The target was UDP-N-acetylmuramate--L-alanine ligase from Bacteroidota.

Target sequence: MTTENFYKAASTFSGAGRRLELIKATSDKAIYRDFAHSPSKLKATVAAVKEQFPERKLVACMELHTFSSLSENFLEQYAGSMNDADVPVVYFNPQTIAHKKLAQISEEQVAKAFENNNLVVFTDQEAMRNHIQNSFTSNSVLLMMSSGTFDGLDLHKIQF

Starting binder: MSKREIRMKIRKLIRKLIRKKRKLRRIRRKKRKKMAGKSEAEQERIREEFHDDEIEVEDMIHYIEFEIRKLRKKLAQ

Here is the predicted structure of the unmutated complex.
Amino acid sequence: MTTENFYKAASTFSGAGRRLELIKATSDKAIYRDFAHSPSKLKATVAAVKEQFPERKLVACMELHTFSSLSENFLEQYAGSMNDADVPVVYFNPQTIAHKKLAQISEEQVAKAFENNNLVVFTDQEAMRNHIQNSFTSNSVLLMMSSGTFDGLDLHKIQF
Amino acid sequence: MSKREIRMKIRKLIRKLIRKKRKLRRIRRKKRKKMAGKSEAEQERIREEFHDDEIEVEDMIHYIEFEIRKLRKKLAQ
């Protein structure tokens, strides 16, 4: 499948939601967005991107935005889901948890649940953006996964 | 929790699951009907309009399925 055919196929999906969208690319760097939010979809998407770019550094970011992903008793379902990423990142906004009337969870609980020693967890969007920017170097792929928007992060403004 | 109590909770969750799956199908049908015959730009706006509701119901389905699986494992012990 050519890059244009892949992009066109992804943009014509309906009903099931969008999958893997190319935001911007150069010869050695790319930014992708995906609506993966469940543990199995997250794992499959991370693995697929790493398999497509096996020699590039994969910076993979997940926003915990849904009711299930922010529920303490469900978090363990994410164990190992980001293990194919070279730089695994998780972001969540404690205000989203409060709005959904869920018990607060901590960065430490999330890190433990994912069972990944390389995982960095953020609750500050600016701190996450800086980490992503510092990690997104030559021969890297940035994969941003959320049903939301990372609290309004503009992926087109990420510097190459 | 007794095995009888576990079975009753599973039955309640299955009924809720069926209702949520019906709701998801209704949301998706309404979205497709509204998109029919529209331009690509209008279709994208309609997808955005339904996005949060569709994700919320889909997510609740996954959560209920998870709870049923946990309870079924307890019955097998």

Every structure and every effect on binding described here was computed, not measured in an experiment.

The first trial made four replacements in the binder: M35Q, D59N, Y63F and F66A. M35 had no consistent contact, but D59 hydrogen-bonded to the target's T66, F67 and S68, while Y63 and F66 lay against its N73 and F74. Predicted affinity decreased sharply, and the variant could not be placed reliably on the target. Losing a charge, a hydroxyl and a ring from one patch was probably too much.

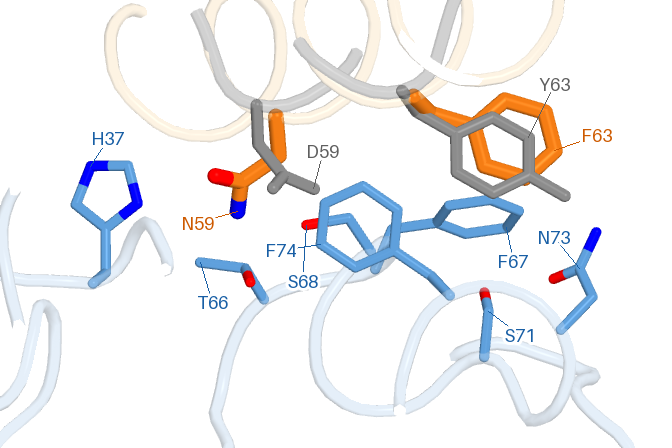
D59N and Y63F near target T66, S68 and N73, overlaid on the earlier pose, with old side chains gray, new ones orange and target residues blue. The close-ups each come from a single predicted structure, whose polar contacts are dashed; the description keeps to bonds found in a majority of the models.

Trial 2 returned to the starting design with R28K, I55E, D59E and Y63E. R28 only grazed the target, I55 rested on its H37 and S147, and D59 and Y63 shared its F67 and S68. The set was predicted to be very harmful. No dependable binding arrangement emerged, perhaps because two packing side chains had become charged glutamates, which are costly to bury.

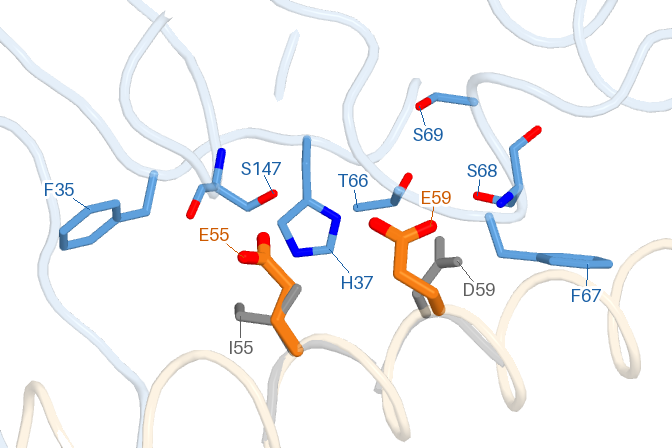
D59E and I55E, overlaid on the earlier pose, near target H37, T66 and S147.

Trial 3 combined I14L, R47F and I55V. Of the old residues, only I55 touched the target consistently, at H37 and S147. Predicted affinity increased, making this the best design so far. The binder shifted: V55 kept both partners, F47 met the target's F35, and E58 settled against its H37. The new aromatic pairing may have helped, though its effect was not isolated.

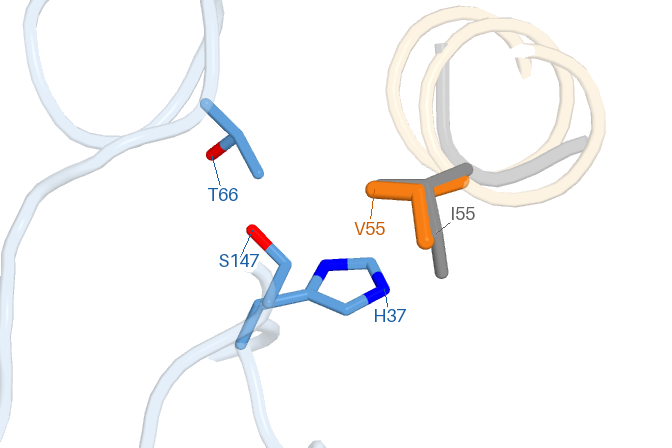
I55V beside target H37, T66 and S147.

Building on that design, trial 4 introduced H51Y and E54Q. H51 had leaned on the target's F35 and hydrogen-bonded to its S147 backbone, while E54 brushed its A16. The pair was predicted to be harmful. Y51 still reached F35 but lacked the hydrogen bond, and the binder moved, costing F47, V55 and E58 contacts. Tyrosine may have been too long to take over histidine's role.

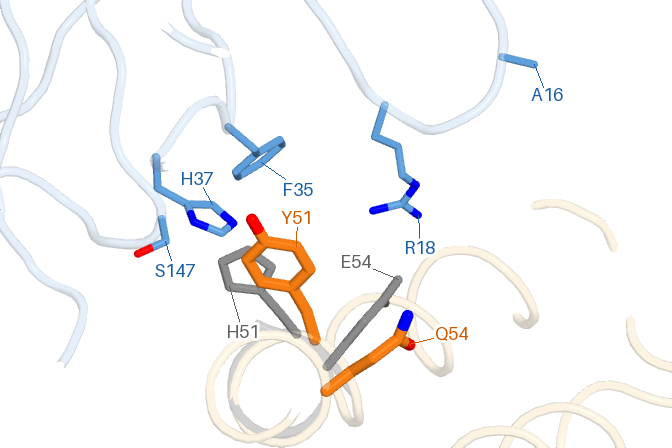
H51Y and E54Q with target A16, F35 and S147.

In trial 5, F47W, E58Q and Y63F replaced the ring against target F35 and the hydrogen-bond partners of target H37 and N73, respectively. A large decrease in predicted affinity followed. Both new rings kept their packing partners, but Q58 hardly reached H37, and F63 had no hydroxyl to offer N73. The missing hydrogen bonds were a plausible cause, although the bulkier tryptophan could have contributed.

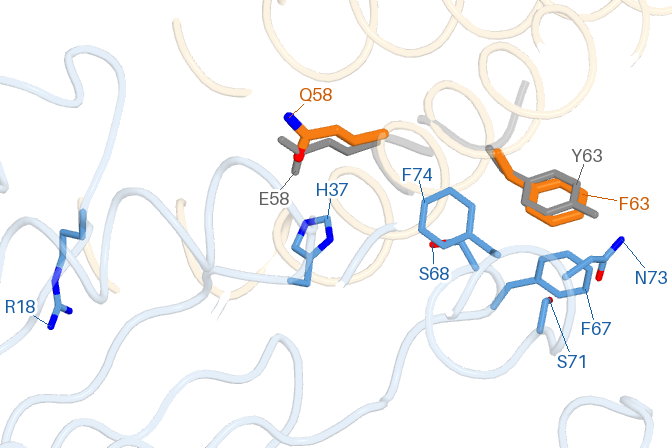
Y63F and E58Q near target H37, N73 and F74.

Trial 6 paired M35I, at a position with no regular contact, with H62I, where histidine had rested on the target's S38. Together they were predicted to be helpful, and both were carried forward. I35 made no lasting contact, whereas I62 touched target F74 as well as S38. Placing a hydrophobic side chain against that ring probably outweighed the contacts lost by the binder's E58, M60 and E67.

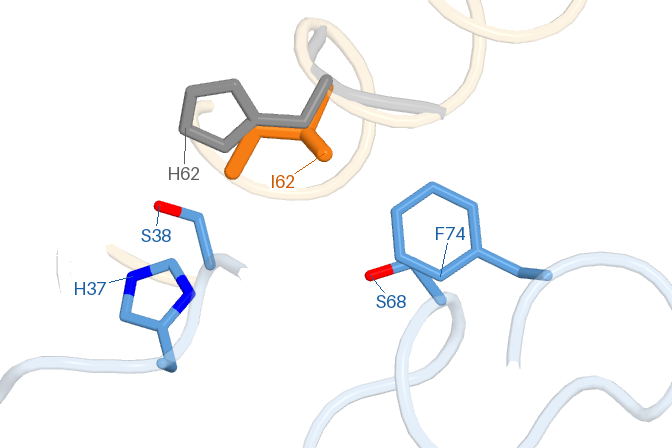
H62I beside target S38 and F74.

Next came R28M, V55T, D59F and F66R in trial 7. R28 had no stable partner, V55 touched target H37 and S147, D59 bonded to target T66, F67 and S68, and F66 covered target N73, F74 and Q77. Predicted affinity decreased steeply, leaving no trustworthy model of the complex. Phenylalanine cannot supply aspartate's hydrogen bonds, one likely problem among several.

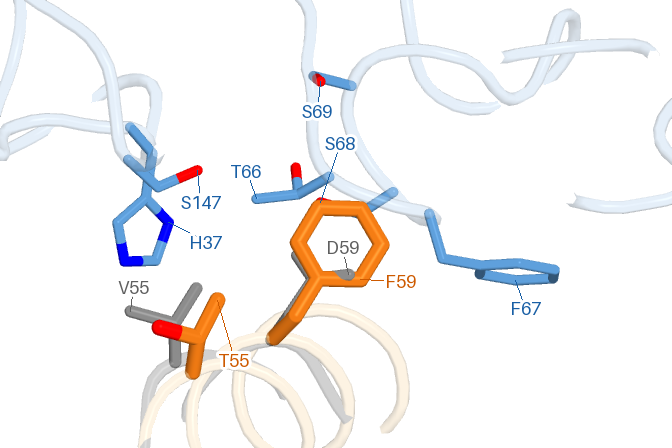
D59F and V55T, overlaid on the earlier pose, near target H37, T66 and S68.

Trial 8 revisited two of those positions with D59S and F66Y, again replacing the partners of the target's T66–S68 stretch and its N73, F74 and Q77. Predicted affinity decreased. S59 preserved the hydrogen bonds but no longer packed against S68, and Y66 traded N73 for a hydrogen bond to target E76. Serine may have been a looser fit than aspartate, but with new contacts also appearing elsewhere, the cause remained unclear.

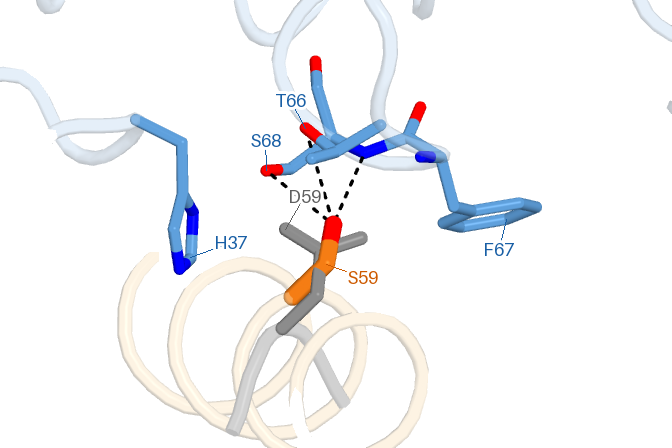
D59S with target T66, F67 and S68.

In trial 9, F47E removed the ring lying on target F35, and V55I restored the original residue beside target H37 and S147. The combination was predicted to be harmless but brought no gain, so it was not kept. E47 lost touch with F35, and I55 retained only S147. Unless the two effects cancelled, the ring at position 47 mattered less than trial 3 had suggested.

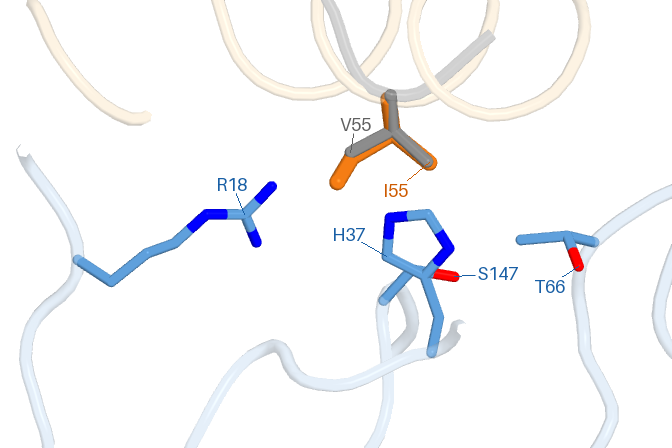
V55I near target H37 and S147.

Trial 10 repeated F47E alongside R25Q, H51E and I62A. R25 had no consistent contact, F47 and H51 shared target F35, H51 also bonded to target S147, and I62 lay on target S38 and F74. This time predicted affinity decreased greatly. E47 left F35, E51 lost the backbone hydrogen bond, and A62 only skimmed F74. The binder's E44 also lost its salt bridge to target R18. Since F47E had been tolerated in trial 9, positions 51 and 62 were the likelier causes.

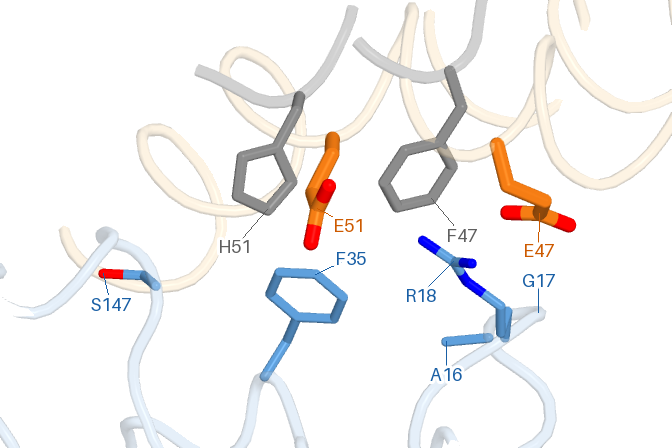
H51E and F47E with target R18, F35 and S147.

Trial 11 brought E58R, D59N, Y63H and F66L. E58 had hydrogen-bonded to target H37, and the other three spanned the target patch around S68, N73 and F74. These replacements were predicted to be severely harmful. The binder's position became too uncertain to read contacts from, but altering both acids while shrinking both aromatic residues plausibly disrupted hydrogen bonding and packing together.

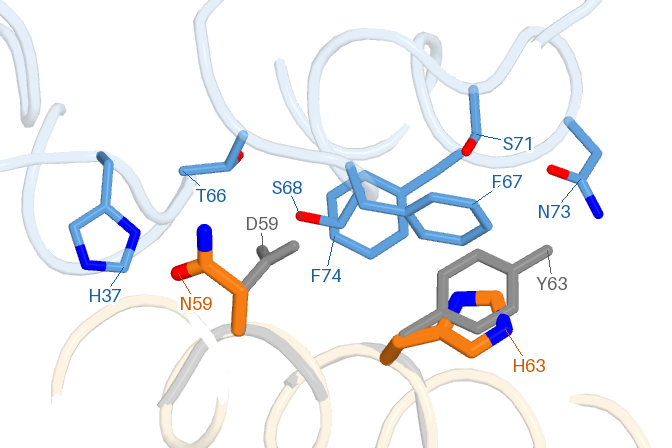
D59N and Y63H, overlaid on the earlier pose, near target S68, N73 and F74.

Trial 12 tested E44R, I62Q and F66L. E44 had formed a salt bridge with target R18, while I62 and F66 both touched target F74. The result was a decrease in predicted affinity. With its charge reversed, R44 lost the bridge and merely brushed target F13. Q62 and L66 still reached F74 but gave up target S38 and N73, respectively. These losses may have outweighed new contacts, including hydrogen bonds from the binder's D59 and K70.

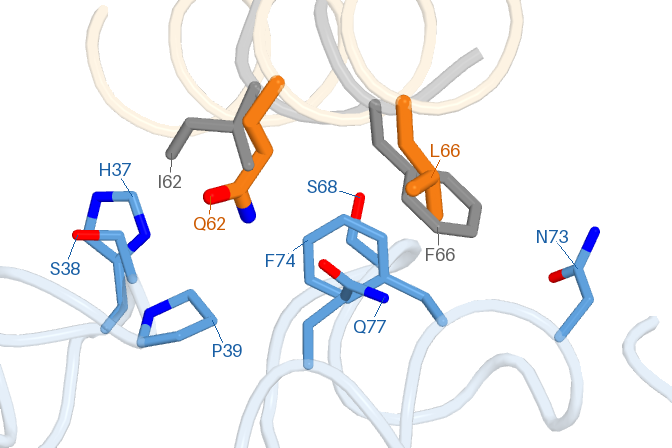
I62Q and F66L beside target S38, F74 and Q77.

In trial 13, K9E, K33A, E48Y and E67L replaced four residues that had no persistent contact with the target. Predicted affinity increased, and all four entered the best design so far. Only Y48 gained a partner, the target's F35. Elsewhere, the binder's K31 bonded to the backbone of target A16 and F47 reached target R18, although E44 came near the like-charged target E21. Extra aromatic packing around F35 was a reasonable explanation, but no variant tested it alone.

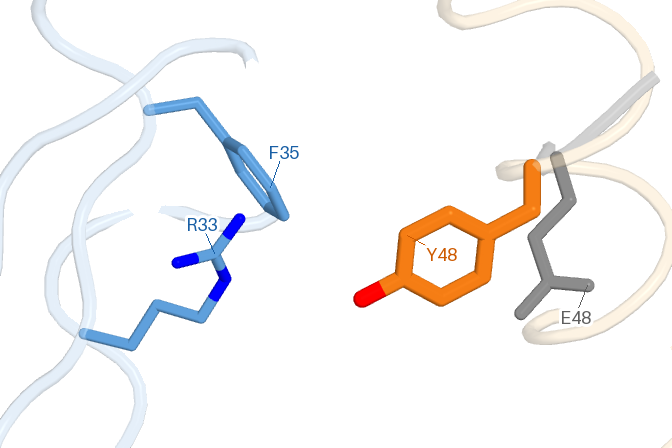
E48Y with target R33 and F35.

Trial 14 applied I35F and E58D. By now I35 rested on the target's G15, and E58 still hydrogen-bonded to its H37. Predicted affinity was essentially unchanged, and neither replacement was kept. The shorter D58 held the bond and added a salt bridge to target K41, while the new phenylalanine lost the G15 contact. The gain and loss may have offset each other.

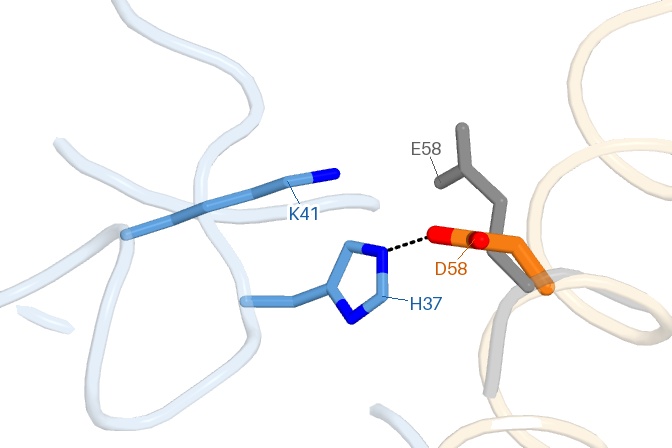
E58D beside target H37 and K41.

Trial 15 introduced two tyrosines, F47Y and D59Y. F47 had lain against the target's R18 and F35, and D59 had bonded to its T66, F67 and S68. The pair was predicted to be highly harmful, and no convincing placement was found. Position 47 had accepted a more drastic change before, so a bulky ring in aspartate's small polar site was the stronger suspect.

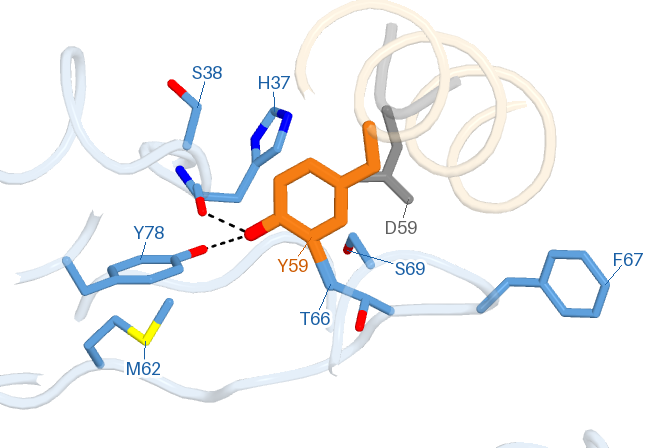
D59Y near target T66, F67 and S68.

Trial 16 combined K31V, V55Y, Y63V and F66S. K31 had bonded to target A16, V55 had touched target S147, and both rings had met target F74. Predicted affinity decreased by a wide margin. The modelled complex was unreliable, but stripping two rings from F74 and crowding position 55 could both have contributed.

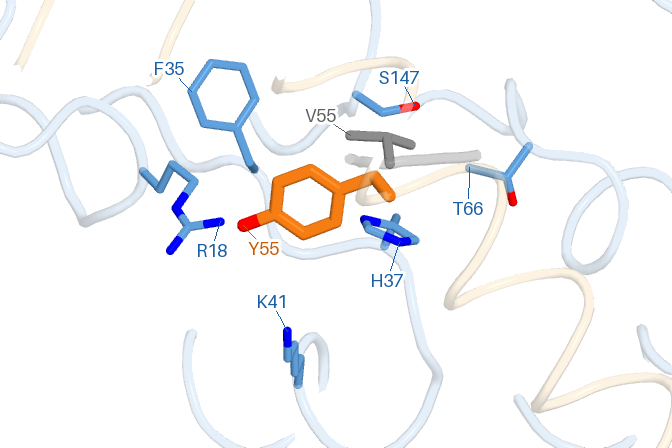
V55Y with target F35, H37 and S147.

Trial 17 made I35A, V55P, Y63L and F66W, replacing the contacts with target G15 and S147 and the same two rings at target F74. The set was predicted to be strongly harmful and gave no credible binding geometry. Proline tends to break helices and may have distorted the binder's second helix, though the ring replacements could also have been responsible.

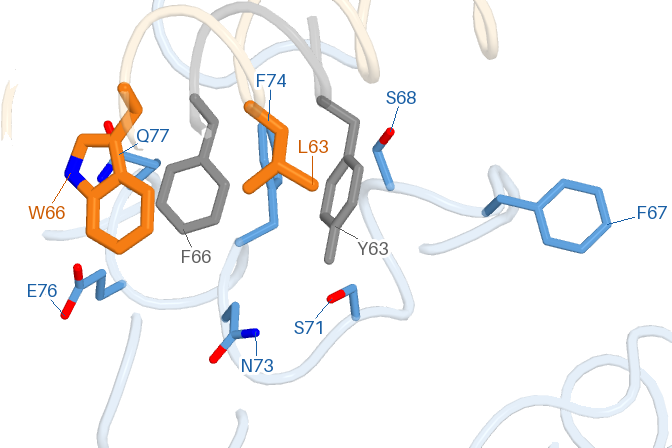
Y63L and F66W near target F67, N73, F74 and Q77.

The best design overall came from trial 13. It carried K9E, I14L, K33A, M35I, R47F, E48Y, I55V, H62I and E67L, and its predicted affinity was far higher than the starting design's.

Final binder: MSKREIRMEIRKLLRKLIRKKRKLRRIRRKKRAKIAGKSEAEQERIFYEFHDDEVEVEDMIIYIEFLIRKLRKKLAQ

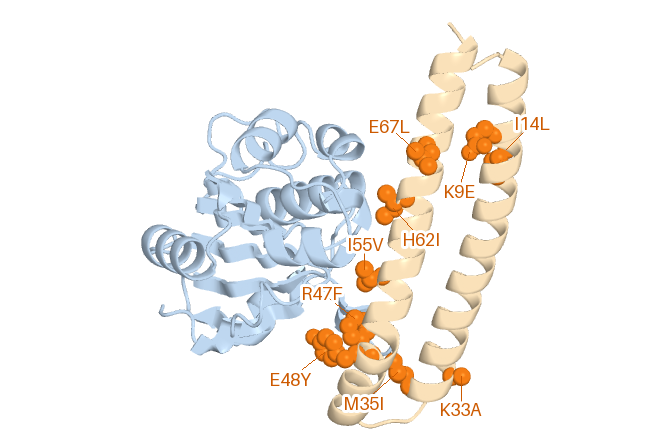
The whole final complex, with the target pale blue, the binder pale orange and side chains that differ from the start as orange spheres.

For this target, the predictions favored a second helix that set a compact polar residue between two hydrophobic patches. That residue was D59, hydrogen-bonded to the target's T66, F67 and S68. On one side, hydrophobic I62 and aromatic Y63 and F66 gathered around target F74, with the tyrosine also bonding to target N73. On the other, F47, Y48 and H51 met target F35, with the histidine bonding to the backbone of target S147. Valine or isoleucine suited position 55, and either acid at 58 could engage target H37. From the first helix, K31 and I35 added contacts with target A16 and G15.

Position 47 appeared more forgiving, but every variant that replaced H51, D59, I62, Y63 or F66 had lower predicted affinity, though always with other replacements present. The predictions therefore favored keeping those five, and avoiding bulky rings at 59, small or polar residues at 62, the loss of the rings at 63 and 66, and charge, bulk or proline at 55.